The binder covered a patch of a phage tail protein from Eubacteriales that consisted mainly of β-strands, with a helix and loops at its margins. The patch combined nonpolar and aromatic side chains with glycines, lysines and acidic residues. The binder was a 63-residue minibinder with three helices.

Target sequence: MIETLEFIREQMEILEIPYEFMAWSSDVKYPYFVAEISEIEPTTEDGLEEKKIIITGFTRDNWMELIEVQEKIKKAFPSIGGKTAVLDDGSGIAVFYDTALPIPTGEAELKKIEIYLTIKLWKVE

Starting binder sequence: RTPTLDELEERVKNSKYAREFRRSARILRRALRAGPKKYGLTPEDVNVALRFLYNLTQIVKNQ

All structures and binding outcomes here were predicted by computer, and none was measured. Each mutant was built from and compared with the template, meaning the best design so far.

## Mutant 1: positions 36 and 47

With proline 36 changed to leucine and asparagine 47 to leucine, predicted binding was impaired. Pro36, in a binder loop, had rested against the target's Leu48. Asn47, in helix 3, had hydrogen-bonded to the backbone of target Gly90 and touched Trp122 and Val124. The mutant could not be placed reliably on the target. Leucine offers neither proline's rigidity nor asparagine's polar amide, so either mutation could have been responsible. Neither was kept.

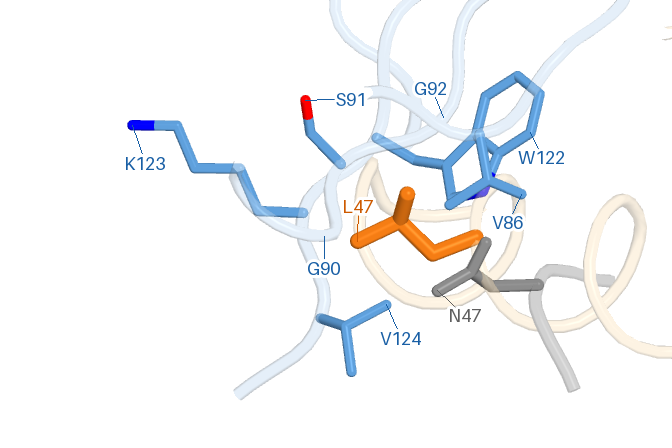
Asparagine 47 to leucine, overlaid on the template's pose, with the old side chain gray, the new one orange, and target residues including Gly90, Trp122 and Val124 blue. In every panel, a dashed line is a polar contact in that particular model; the text follows the consensus of the predictions, so the two can differ.

## Mutant 2: positions 9 and 50

Introduced together, glutamate 9 to glycine and leucine 50 to alanine compromised the computed affinity. The binder's Glu9, in helix 1, had made no consistent target contact, whereas Leu50, in helix 3, had lain against the target's Thr84, Val86 and Trp122. No dependable complex emerged. Alanine may have left a gap in the interface, or glycine may have loosened helix 1. The template was unchanged.

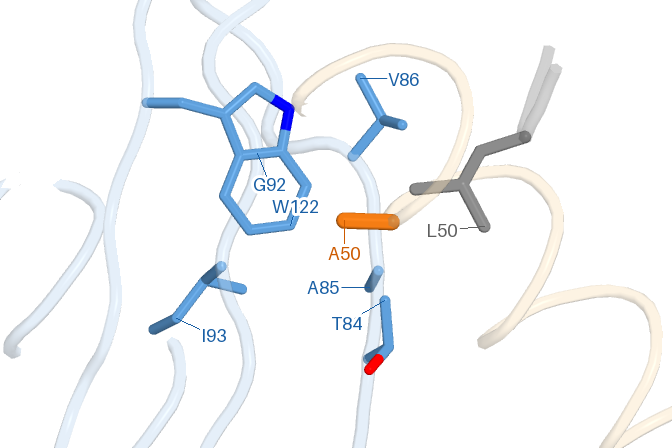
Leucine 50 to alanine, overlaid on the template's pose, with target Thr84, Val86 and Trp122.

## Mutant 3: position 32

Incorporating leucine 32 to valine boosted the predicted affinity. In binder helix 2, Leu32 had touched the target's Thr84 and Trp122 while its backbone hydrogen-bonded to target Lys120. Valine kept the hydrogen bond and the tryptophan contact but no longer reached Thr84. The shorter side chain may have fitted this pose more easily, although the contacts alone did not explain the gain. This mutant became the template.

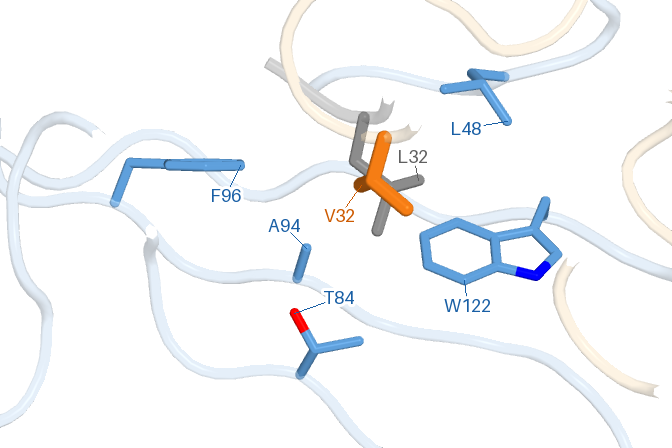
Leucine 32 to valine, with target Thr84, Ala94 and Trp122.

## Mutant 4: positions 1 and 4

Arginine 1 to histidine with threonine 4 to valine greatly weakened the modelled interaction. In the binder's N-terminal loop, Arg1 had contacted the target's Phe7 and Leu87, formed a salt bridge with Glu10, and hydrogen-bonded through its backbone to Asp88. The binder's Thr4 had sat against target Phe7 and Lys83. The mutant's placement was uncertain. Histidine is shorter than arginine and mostly neutral, and valine lacks threonine's hydroxyl, but their effects could not be separated. Both were discarded.

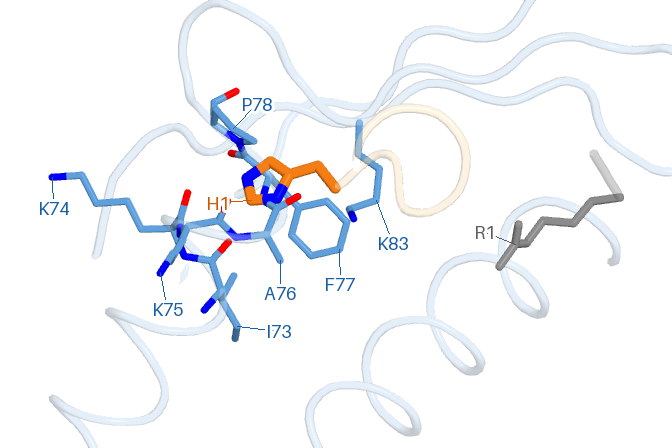
Arginine 1 to histidine, overlaid on the template's pose, with target Ile73 through Pro78 and Lys83.

## Mutant 5: position 43

The proline 43 to serine mutant was impaired in predicted binding and was set aside. Pro43, in the binder loop before helix 3, had leaned on the target's Trp122. Proline rings pack well against aromatic groups and also restrain the backbone. Small, polar serine probably served neither purpose, though there was no trustworthy pose to confirm this.

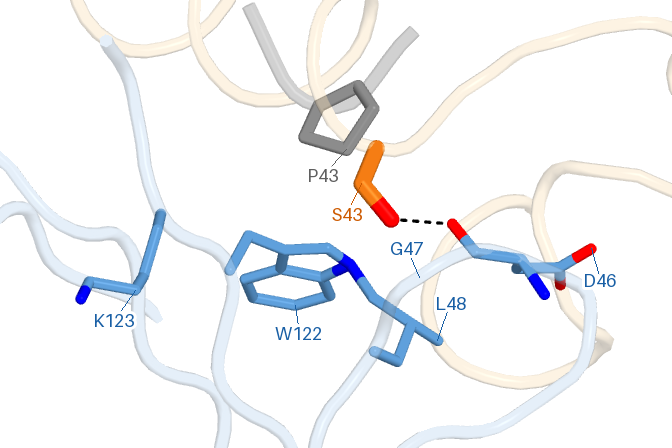
Proline 43 to serine, with target Leu48 and Trp122.

## Mutant 6: positions 4 and 29

Introduced into the binder, threonine 4 to glutamine and arginine 29 to glycine severely compromised the expected affinity. Thr4 had contacted the target's Phe7 and Lys83, and Arg29, in binder helix 2, had touched target Gly81. No clear binding arrangement was found. Glutamine may have fitted poorly in threonine's place, and glycine may have destabilized the helix. Neither mutation was carried forward.

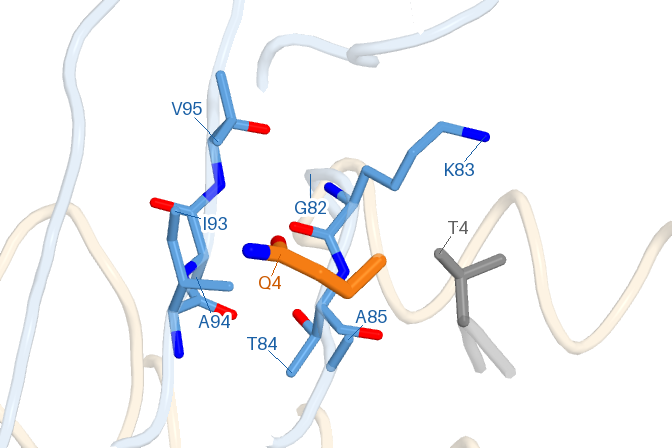
Threonine 4 to glutamine, overlaid on the template's pose, with target Lys83, Thr84 and Ala85.

## Mutant 7: position 5

Incorporating leucine 5 to histidine sharply reduced the predicted affinity. Leu5, in binder helix 1, had shared a backbone-to-backbone hydrogen bond with the target's Thr84. Histidine could in principle make the same bond, yet the mutant had no reliable pose. The nonpolar leucine side chain therefore probably helped to hold this stretch of backbone against the target strand. Leucine was retained.

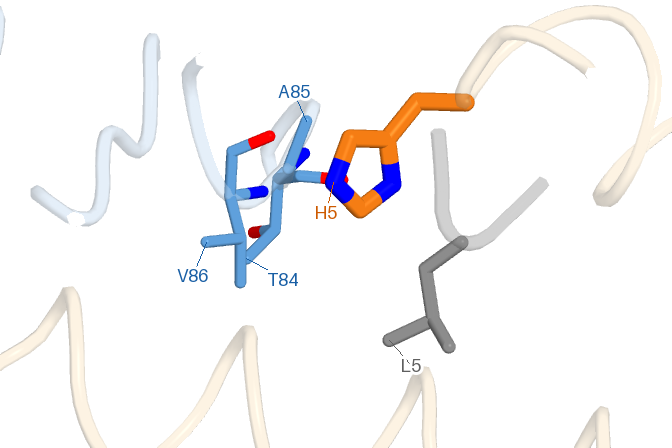
Leucine 5 to histidine, overlaid on the template's pose, with target Thr84, Ala85 and Val86.

## Mutant 8: position 43

Proline 43 to alanine weakened the computed interaction. The binder loop lost the ring that had met the target's Trp122, and the complex was again poorly defined. Because alanine is nonpolar, serine's polarity was unlikely to be the whole explanation for the earlier loss. Both results pointed to proline's shape or rigidity, and it stayed in the template.

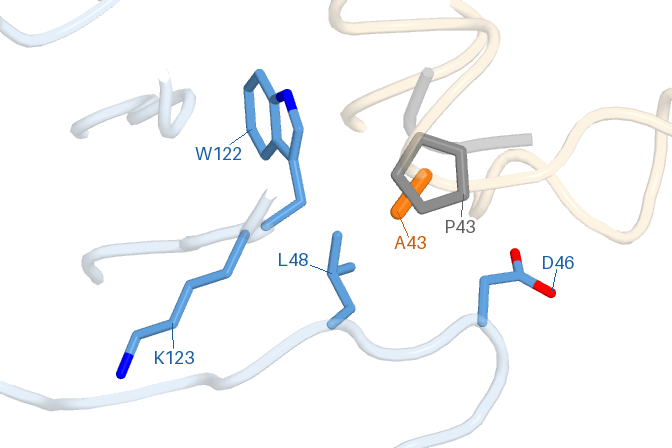
Proline 43 to alanine, with target Leu48 and Trp122.

## Mutant 9: position 47

In predicted binding, the asparagine 47 to glutamine mutant was severely impaired. In the template, Asn47 of helix 3 had hydrogen-bonded to the target's Gly90 backbone and Trp122, and had touched Val124. Glutamine carries the same amide one methylene farther out, which may have spoiled the geometry of those bonds. The mutant could not be positioned with confidence and was dropped.

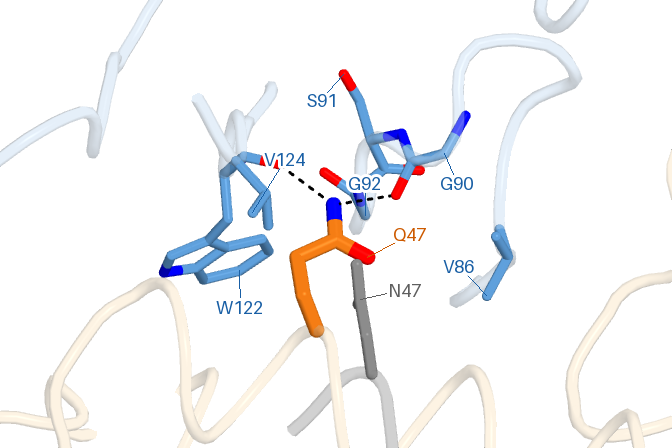
Asparagine 47 to glutamine, with target Gly90, Trp122 and Val124.

## Mutant 10: position 47

Introduced alone, asparagine 47 to leucine compromised the modelled affinity. Leucine has a similar branched shape, but its side chain could not replace the hydrogen bonds to target Gly90 and Trp122, and no settled pose resulted. This mutation was thus unfavorable even without the change at binder position 36. Taken with glutamine, it suggested that both length and polarity mattered, and Asn47 remained.

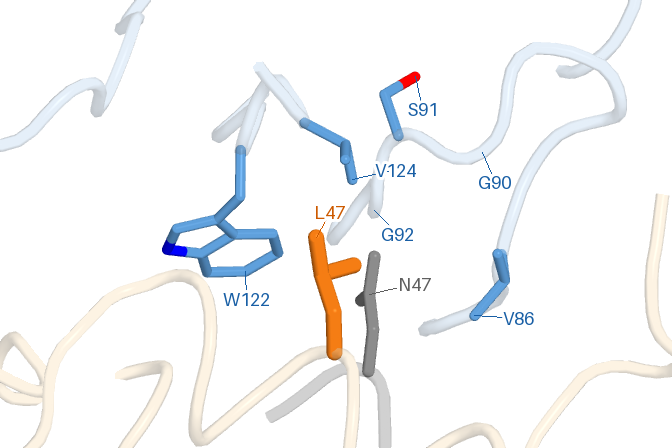
Asparagine 47 to leucine, with target Gly90, Trp122 and Val124.

## Mutant 11: position 33

Incorporating arginine 33 to glutamate greatly boosted the predicted affinity. From binder helix 2, Arg33 had hydrogen-bonded to the backbone of the target's Ser79 and lain against Ile80 and Phe96. Glutamate gave up these contacts, keeping only the hydrogen bond from its own backbone to target Lys120.

The binder also shifted. Its Arg1 left the target's Phe7 and Leu87 and lost the salt bridge to Glu10, packing instead against Glu10 and Ile14, while binder Thr2 settled against target Phe7. A negative charge may have suited the neighborhood of Lys120 better, although no salt bridge appeared there. Alternatively, removing arginine may have freed the binder to find a better seat. Glu33 joined Val32 in the template.

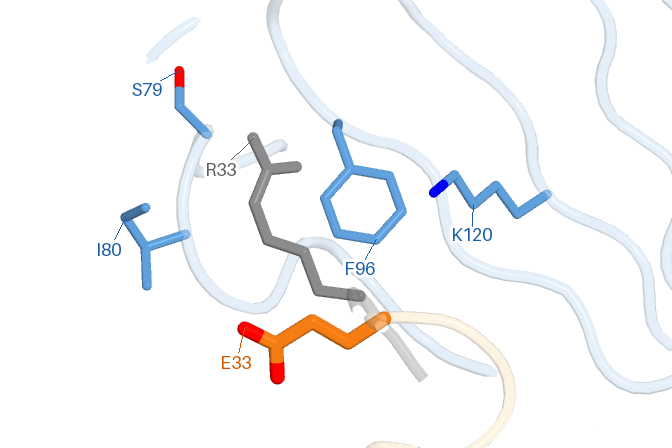
Arginine 33 to glutamate, with target Ser79, Ile80, Phe96 and Lys120.

## Mutant 12: positions 36 and 58

Proline 36 to tryptophan with glutamine 58 to lysine weakened the predicted interaction. In the binder loop, tryptophan preserved proline's contact with target Trp122 and added one with Asp46. Binder Asp6 also gained a salt bridge to target Lys83. In helix 3, however, Gln58 had hydrogen-bonded to target Asp88, and lysine found no lasting partner despite its complementary charge. Losing that bond or the loop's rigidity may have outweighed the gains, and the template stood.

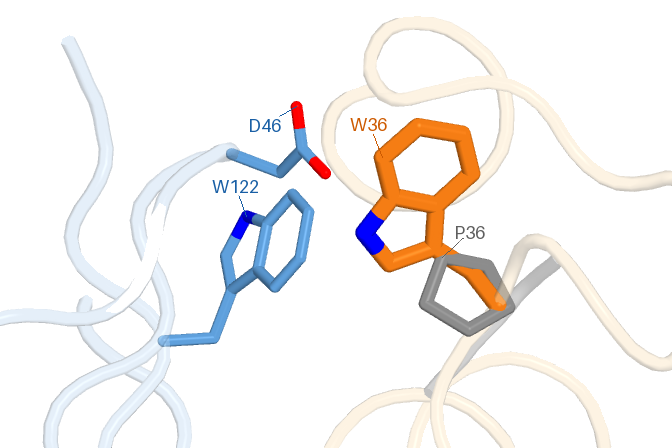
Proline 36 to tryptophan, with target Asp46 and Trp122.

## Mutant 13: positions 31 and 32

With alanine 31 changed to glycine and valine 32 to leucine, computed binding was improved. Position 31 of binder helix 2 only grazed the target's Leu48 and Trp122, before and after. Val32 had by now touched only target Ala94, whereas leucine reached across Gly92, Ile93, Ala94, Lys120, Leu121 and Trp122. Binder Arg29 gained target Thr84, and binder Leu50 exchanged target Trp122 for Ser91. The binder's Leu28 and Leu53 lost their packing against target Gly92 and Val86, respectively.

Leucine had thus returned where valine was earlier preferred. The shifted pose or the neighboring glycine may have made room for it, but neither mutation was tested alone in this template. Both were carried forward.

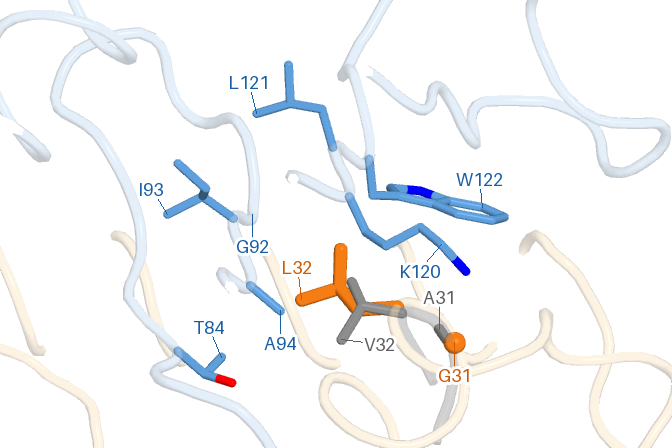
Valine 32 to leucine and alanine 31 to glycine, with target Gly92 through Ala94 and Lys120 through Trp122.

## Mutant 14: positions 37 and 53

Introduced together, lysine 37 to tyrosine and leucine 53 to phenylalanine compromised the predicted affinity. Lys37, in a binder loop, had scarcely reached target Glu45, and Leu53, in helix 3, had only brushed target Val86. Tyrosine now packed against target Asp46, phenylalanine against Val86, and binder Leu5 against target Ala85. Yet the binder's Tyr54 and Gln58 both lost hydrogen bonds to target Asp88. The added packing apparently did not repay that loss, and the pair was rejected.

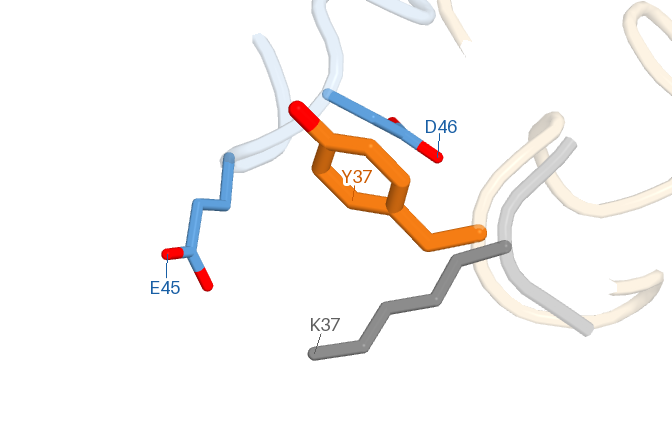
Lysine 37 to tyrosine, with target Glu45 and Asp46.

## Mutant 15: position 28

Incorporating leucine 28 to phenylalanine reduced the expected affinity. In binder helix 2, the ring kept leucine's contact with target Thr84 and added Gly92, which binder Leu50 now touched as well. However, binder Arg29 lost target Thr84, and binder Leu32 lost target Lys120 and Leu121. The larger side chain seemed to gain its contact at its neighbors' expense, and Leu28 was kept.

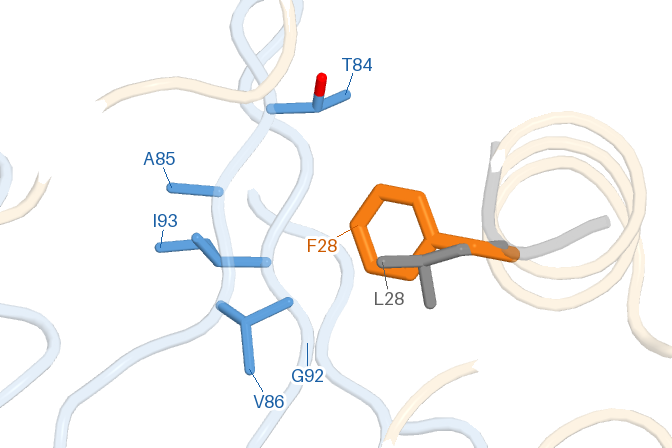
Leucine 28 to phenylalanine, with target Thr84 and Gly92.

## Mutant 16: position 4

Threonine 4 to glutamate greatly weakened the modelled interaction and was not adopted. Thr4, in the binder's N-terminal loop, had nestled against the target's Phe7 and Lys83. Glutamate might have paired with the lysine, but no credible pose formed. Valine and glutamine here had also accompanied large losses, though only glutamate was tested alone. All three results were consistent with a need for threonine's compact shape and hydroxyl together.

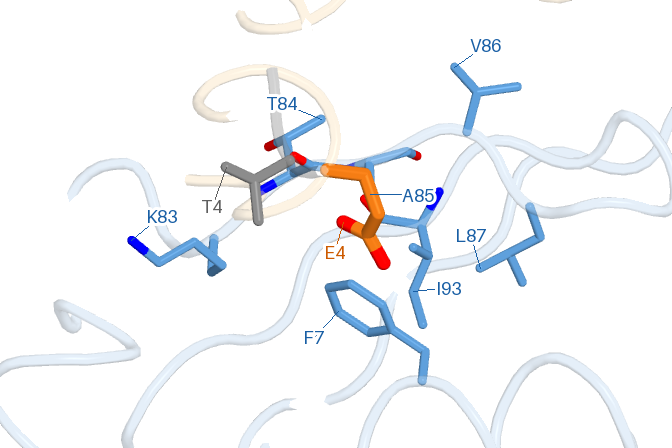
Threonine 4 to glutamate, overlaid on the template's pose, with target Phe7, Lys83 and Thr84.

## The resulting design

The best design was mutant 13, which was predicted to bind far better than the starting binder. Its net mutations were alanine 31 to glycine and arginine 33 to glutamate.

Final binder sequence: RTPTLDELEERVKNSKYAREFRRSARILRRGLEAGPKKYGLTPEDVNVALRFLYNLTQIVKNQ

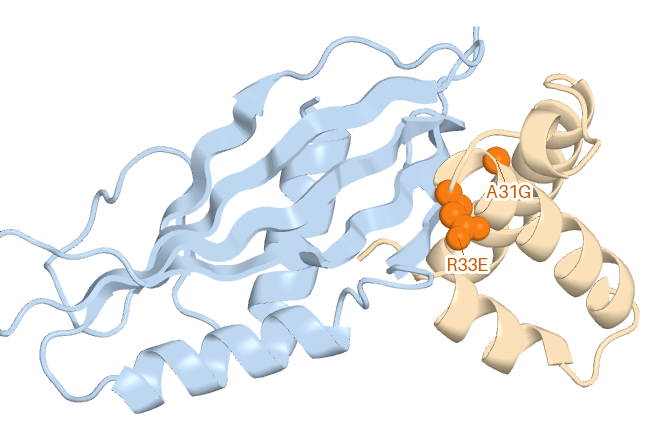
The whole final complex, with the target pale blue, the binder pale orange, and the mutated binder positions 31 and 33 as orange spheres.

The predictions favored a binder that covered the target's strands with medium-sized nonpolar side chains. Binder Leu32, beside Gly31, spanned the surface around target Ala94 and Trp122, while binder Leu28 covered target Thr84 and binder Leu50 covered target Val86 and Val124. The binder's Pro36, Pro43 and Val46 gathered around target Trp122. Near the binder's N-terminus, the preference was for threonine at position 4, against target Phe7 and Lys83, and leucine at position 5, its backbone bonded to target Thr84.

Among the binder's polar positions, the predictions favored glutamate over arginine at 33, near target Lys120, and the short amide of asparagine at 47, bonded to target Trp122. The best design also held target Asp88 through hydrogen bonds from binder Tyr54 and Gln58 and a salt bridge from Lys61, and paired binder Asp6 with target Lys83.

The predictions disfavored replacing the binder's Thr4, Leu5, Pro43 or Asn47 with any of the residues tried. Changes at its Arg1 and Leu50 were also suspect, though tested only in pairs. Added aromatic bulk was best avoided at binder position 28, and possibly at 36, 37 and 53, since each such mutant made new contacts but gave up existing ones and was predicted to bind less well.